The binder, a nanobody, covered a surface of the bacterial damage-inducible protein DinB made of helices, neighbouring loops and short strands. Hydrophobic side chains lay there among charged and polar ones.

Target sequence: MGWCMTTTMSDRFRVWYDYERDCNAKTMTMLESVPRQRRAEPDYPRACAKFAHMVAARWMWLHRLGGIDDRPETRDWVPGDGTVDEIRPHVQRVEAAWSEYLSGVSDDQLARSLEWVGPDGTRRRWAIEELLVQVFGHAWYHRGQIATLVADLGGQAIDTDYIFWSRPEVVG

Starting nanobody, numbered sequentially along the chain rather than by an antibody scheme: EVQLVESGGGLVQAGGSLRLSCVASGIKVAYFTFAWYRQPPGNERDWVATIDIDRTLYADSVKGRFTVSRDNAKNTLYLQMNSLEPEDTATYYCWDNLLEIWGQGTLVTVSS

All structures, and all judgements of whether binding rose, fell or held, were computed rather than measured. Each candidate was made from the best design so far, called the baseline, and compared with it.

At the start, Tyr31 and Phe32 of the binder's CDR1 loop lay against target Gly80 and Ala56. In CDR2, Ile53 touched target His53 and Asp54 formed a salt bridge with target Lys50, while Thr50 and Leu57 joined framework Trp47 in covering target Pro119 to Gly121. In CDR3, Asn97 hydrogen-bonded to target Arg64, Leu98 rested on target Met60 and Trp77, and Leu99 met target Pro72.

The first candidate was L98Y, and its predicted binding outlook was positive. Tyrosine contacted target Met60 and Trp77 just as leucine had, and its ring may have suited these sulfur-bearing and aromatic neighbours better. Binder Ile53 also reached target Ala49, and binder Leu99 moved from target Pro72 to Arg71, although binder Tyr31 lost its hydrogen bond to target Gly80. This design became the baseline.

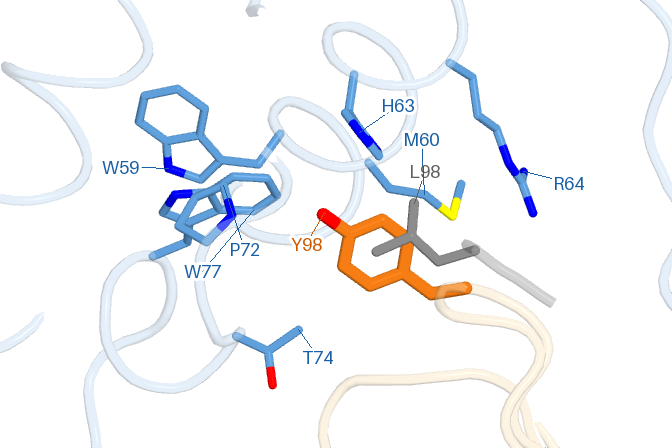
L98Y near target Met60 and Trp77, with the old side chain gray, the new one orange and target residues blue. Here and below, any dashes link polar atoms that lie close in one sampled model; some don't hold up in repeat predictions, and the text doesn't count them.

I53L, in CDR2, was flagged for a predicted loss of affinity. Isoleucine had touched target Ala49, Lys50 and His53, whereas leucine kept only His53, and some CDR1 and CDR3 contacts disappeared. The two side chains are the same size, so the position of the branch probably mattered against this helix. Ile53 stayed.

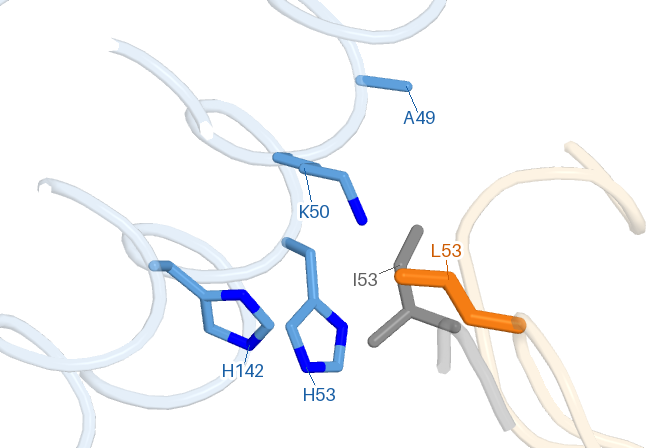
I53L beside target Ala49, Lys50 and His53.

R55P/N97G was expected to weaken binding. Binder position 55 had no stable contact before or after. Glycine at 97 preserved the backbone hydrogen bond to target Arg64 but lost the one made by the asparagine side chain. That loss was a plausible cause, though either mutation could also have altered loop flexibility. Neither was kept.

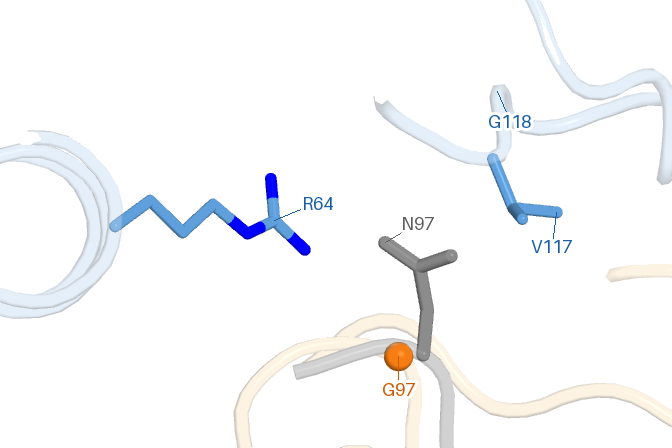
N97G beside target Arg64, Val117 and Gly118.

In the I27V/I53D variant, modelled recognition of the target was about unchanged. Valine at 27 gave up a marginal contact with target Thr74. Aspartate at 53 traded packing along the helix for a salt bridge to target Lys50, and binder Asp54 and Glu100 gained salt bridges to target Arg46 and Arg71, respectively. Charge pairing may have offset the lost packing, but the baseline stood.

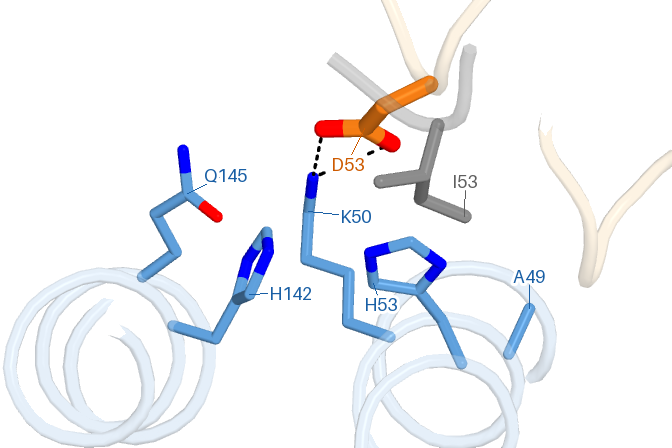
I53D beside target Ala49, Lys50 and His53.

I27L/Y31F/I53S/D54N sent predicted binding far below the baseline. No reliable complex emerged, so the new contacts were unknown. Previously, binder Tyr31 and Ile53 had both lain against the helix around target Ala49, and binder Asp54 had engaged target Lys50 and Gln145. Removing hydrophobic surface and a charge together may have been costly, but no single mutation could be blamed. The set was dropped.

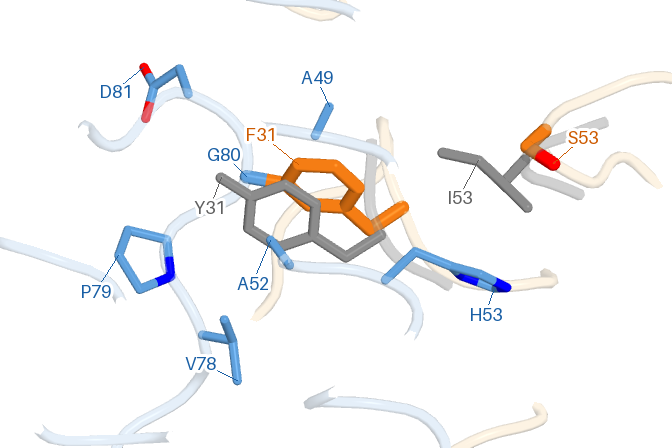
Y31F and I53S with target Ala49, Ala52, His53 and Val78.

For Y31I/Y98I, the computed outlook was favorable. Binder Ile31 retained target Ala49 and Ala52 and the backbone hydrogen bond to His53, and now leaned on His53 instead of Val78. Binder Ile98 kept target Met60 and Trp77 and added Ala56. Compact hydrophobic groups may have fitted closely against these small helical alanines. Both mutations entered the baseline, their separate contributions unresolved.

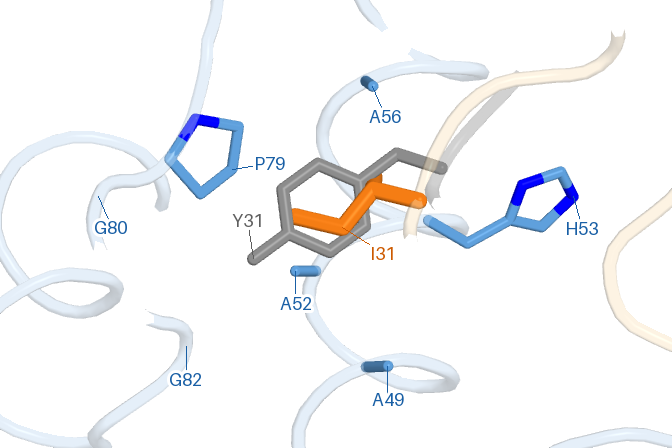
Y31I beside target Ala49, Ala52, His53 and Ala56.

I31L drew a warning of a large predicted affinity loss. Leucine still touched target Ala52 but reached toward Trp77 and Gly80, abandoning Ala49 and His53, including the backbone hydrogen bond. Binder Phe32 also lost target Val78. Isoleucine, which branches next to the backbone, apparently seated CDR1 better, and it was retained.

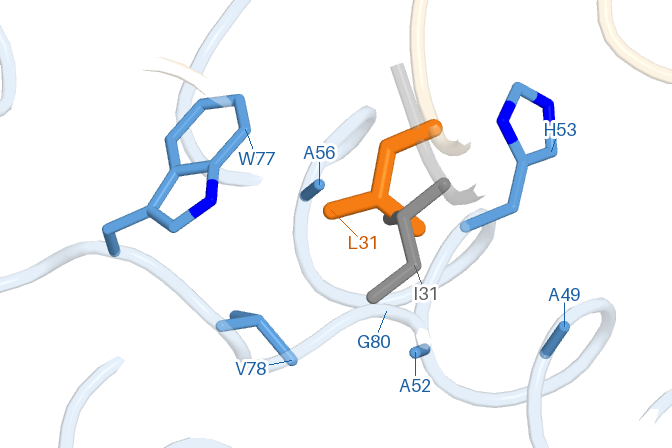
I31L among target Ala49, Ala52, His53, Trp77 and Gly80.

The expectation for W95G/I98F/L99K/I101W, all in CDR3, was weaker binding. Binder Phe98 exchanged target Ala56 for Arg64, and Gly95 made no lasting contact. Lysine at 99 lost both the packing against target Trp77 and the backbone hydrogen bond to Arg71. Binder Trp101 did reach target Trp77, but seemingly could not compensate, and the candidate was set aside.

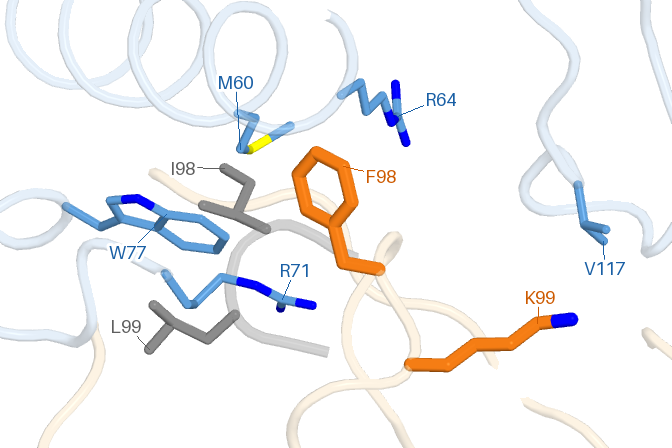
I98F and L99K near target Met60, Arg64, Arg71 and Trp77, with the old binder laid onto the new pose.

With L99D/E100I, predicted recognition was much poorer. Isoleucine at 100 removed the salt bridges to target Arg64 and Arg71, while aspartate at 99 left target Trp77 and only grazed Arg71. The nanobody shifted, and its Ile98 lost target Ala56 and Trp77. The loop appeared to need its hydrophobic and acidic residues in their original order, which the baseline kept.

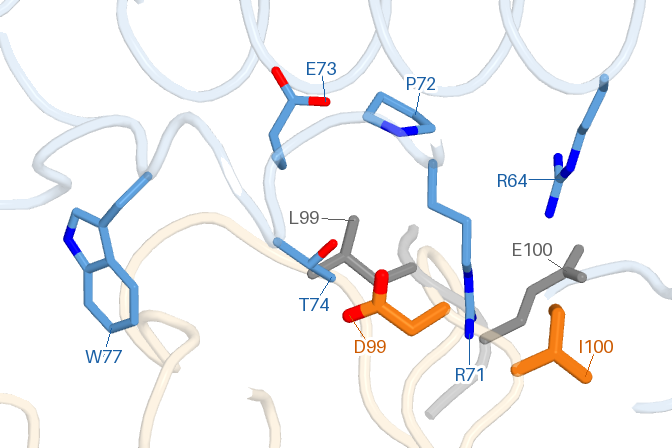
L99D and E100I near target Arg64, Arg71 and Trp77.

D54L/E100Y put computed binding sharply down against the baseline. The variant could not be placed on the target with confidence. Binder Asp54 had paired with target Lys50, and binder Glu100 with target Arg64 and Arg71, so the mutations probably removed electrostatic anchors from CDR2 and CDR3 at once. Both acids were retained.

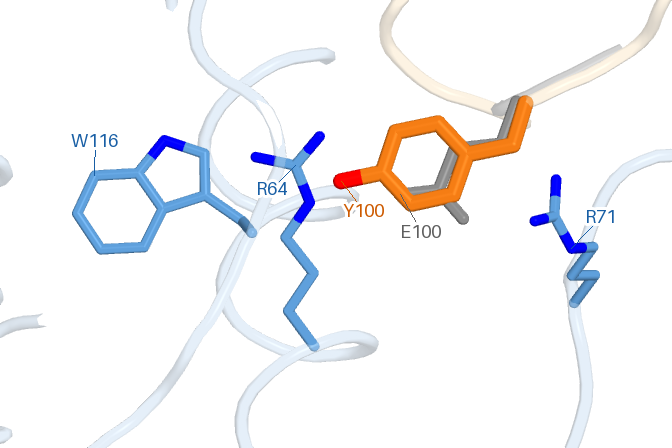
E100Y near target Arg64, Arg71 and Trp116, with the variant laid onto the earlier design's pose.

V29I/D52T/R55S/N97L had a positive predicted outlook for binding. The new residues at 29, 52 and 55 made no persistent target contact. Leucine at 97 held the backbone hydrogen bond to target Arg64 and added packing against the nonpolar ring of Pro119. Binder Ile53 exchanged target Ala49 for His142, and binder Asp54 gained target Tyr141, while binder Phe32 lost target Ala56. Leu97 offered the most direct explanation, but the others might have helped indirectly. All four were carried forward.

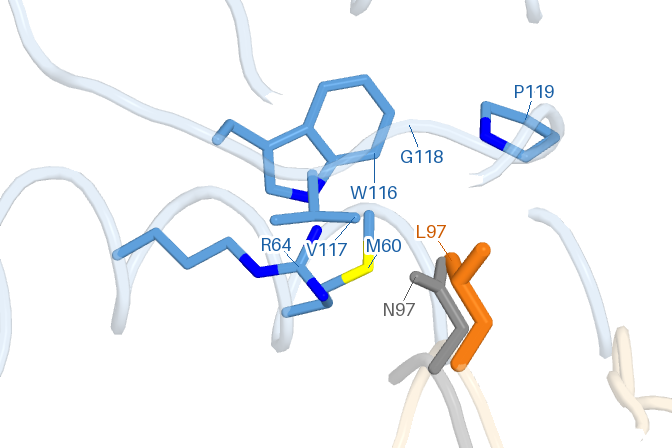
N97L beside target Arg64, Trp116 and Pro119.

L57F, in CDR2, was marked as an expected affinity loss. Leucine had rested on target Pro119, but phenylalanine found no steady partner, and binder Leu97 lost its backbone hydrogen bond to target Arg64. The larger, rigid ring probably fitted this target loop less well. Leu57 remained.

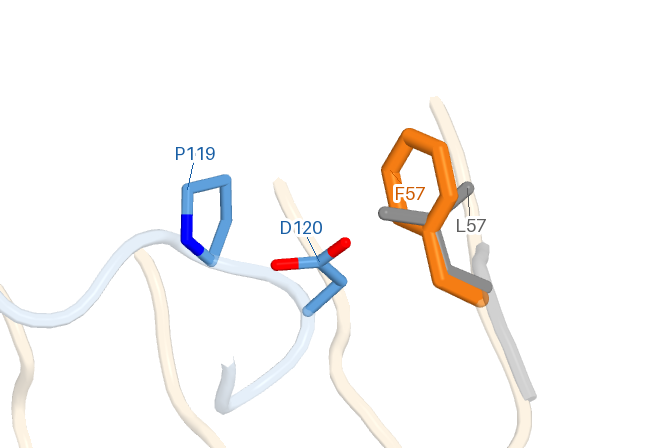
L57F beside target Pro119 and Asp120.

S55G/L97I was predicted to loosen binding. Position 55 again had no stable contact. Isoleucine at 97 kept the backbone hydrogen bond to target Arg64 but lost Pro119, and binder Ile53 lost target His142. Leucine's shape may have reached the proline better, although glycine could also have made CDR2 more mobile. The baseline was unchanged.

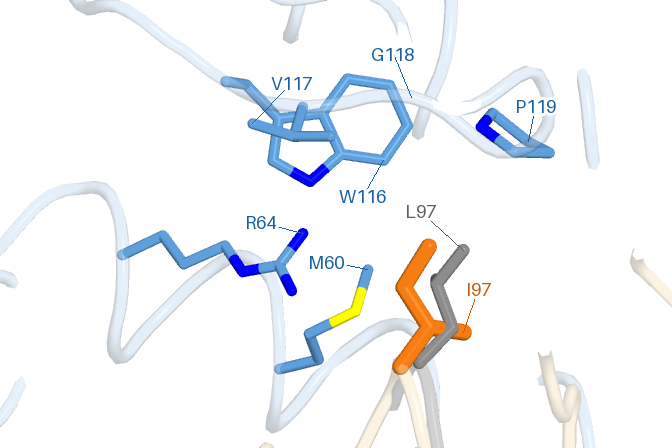
L97I beside target Arg64, Val117 and Pro119.

In the F32V/L57F/L97I/L99R variant, modelled recognition was far poorer. Binder positions 32 and 57 lost target Val78 and Pro119, respectively. Binder Ile97 only brushed the surface, and Glu100 lost its salt bridge to target Arg64. Arginine at 99 maintained contact with target Arg71 and Trp77 but lost Thr74 and brought positive charge to a basic patch. The losses likely accumulated, and none of these mutations was adopted.

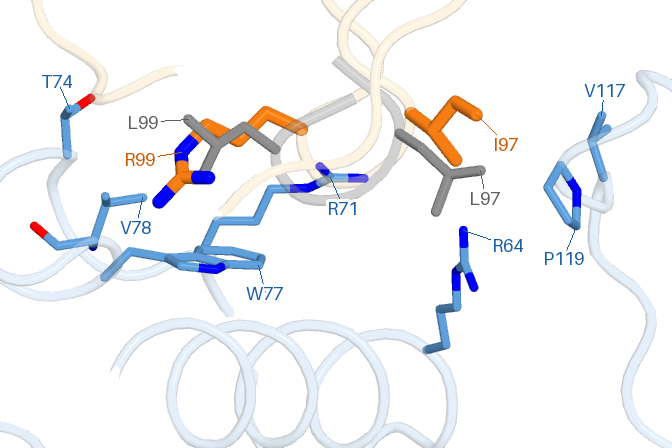
L99R and L97I near target Arg64, Arg71, Trp77 and Pro119.

I31L, made on the newer baseline, again took predicted binding steeply down. This time leucine retained target Ala49, Ala52 and the backbone hydrogen bond to His53, but no longer packed against His53. Binder Ile53, Asp54 and Ile98 lost packing with target His142, Tyr141 and Ala56, respectively. Both I31L candidates lacked the His53 packing at position 31, suggesting that it mattered. Ile31 stayed.

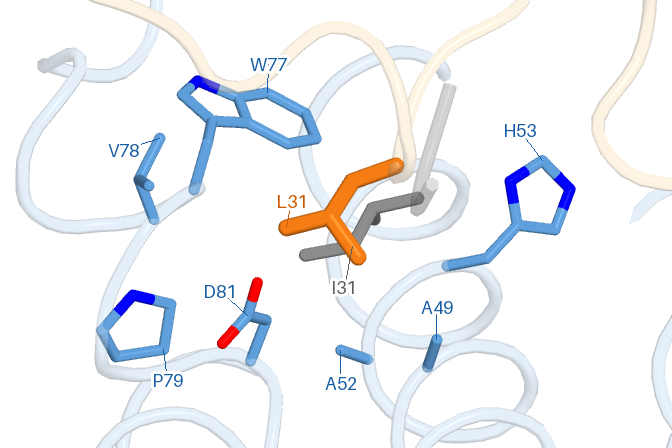
I31L beside target Ala49, Ala52 and His53.

For I31Y/I98A, the computed binding outlook was negative. Tyrosine at 31 exchanged packing against target His53 for Val78 and Pro79. Alanine at 98 touched target Met60 but was apparently too short to reach Ala56. Binder Leu97 gained target Trp116, yet either loss might have outweighed this, and the pair was discarded.

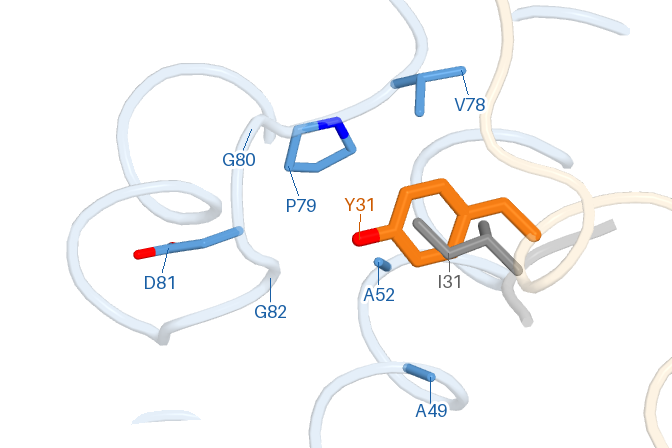
I31Y among target Ala49, Ala52, Val78 and Pro79.

The best design overall was therefore V29I/Y31I/D52T/R55S/N97L/L98I. It was predicted to bind far better than the starting nanobody, with a confidently modelled interface.

Final sequence: EVQLVESGGGLVQAGGSLRLSCVASGIKIAIFTFAWYRQPPGNERDWVATITIDSTLYADSVKGRFTVSRDNAKNTLYLQMNSLEPEDTATYYCWDLILEIWGQGTLVTVSS

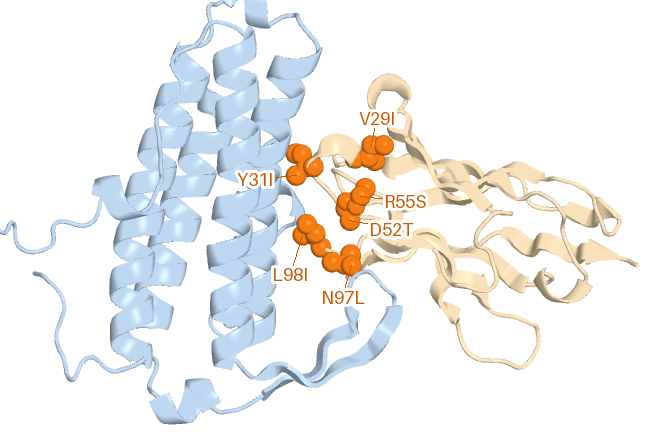
The final complex, with the target pale blue, the binder pale orange and side chains that differ from the start as orange spheres.

The predictions favored a binder with closely fitted aliphatic side chains flanked by acids. Single mutations gave the clearest evidence on shape: isoleucine was preferred to leucine at binder positions 31 and 53, against the helix bearing target His53, and leucine to phenylalanine at 57, against target Pro119. Aspartate at 53 was tolerated in a double mutant. In CDR3, the favored design placed Leu97 on target Pro119, Ile98 on target Ala56 and Met60, and Leu99 on target Thr74 and Trp77. Its Asp54 and Glu100 paired with target Lys50 and Arg64.

The predictions argued against removing those acids, putting a charge at binder position 99, shrinking 98 to alanine, or using glycine or isoleucine at 97, although each of these was seen only alongside other mutations. The firmest warning was against leucine at 31, where merely moving a methyl branch twice brought a large predicted loss.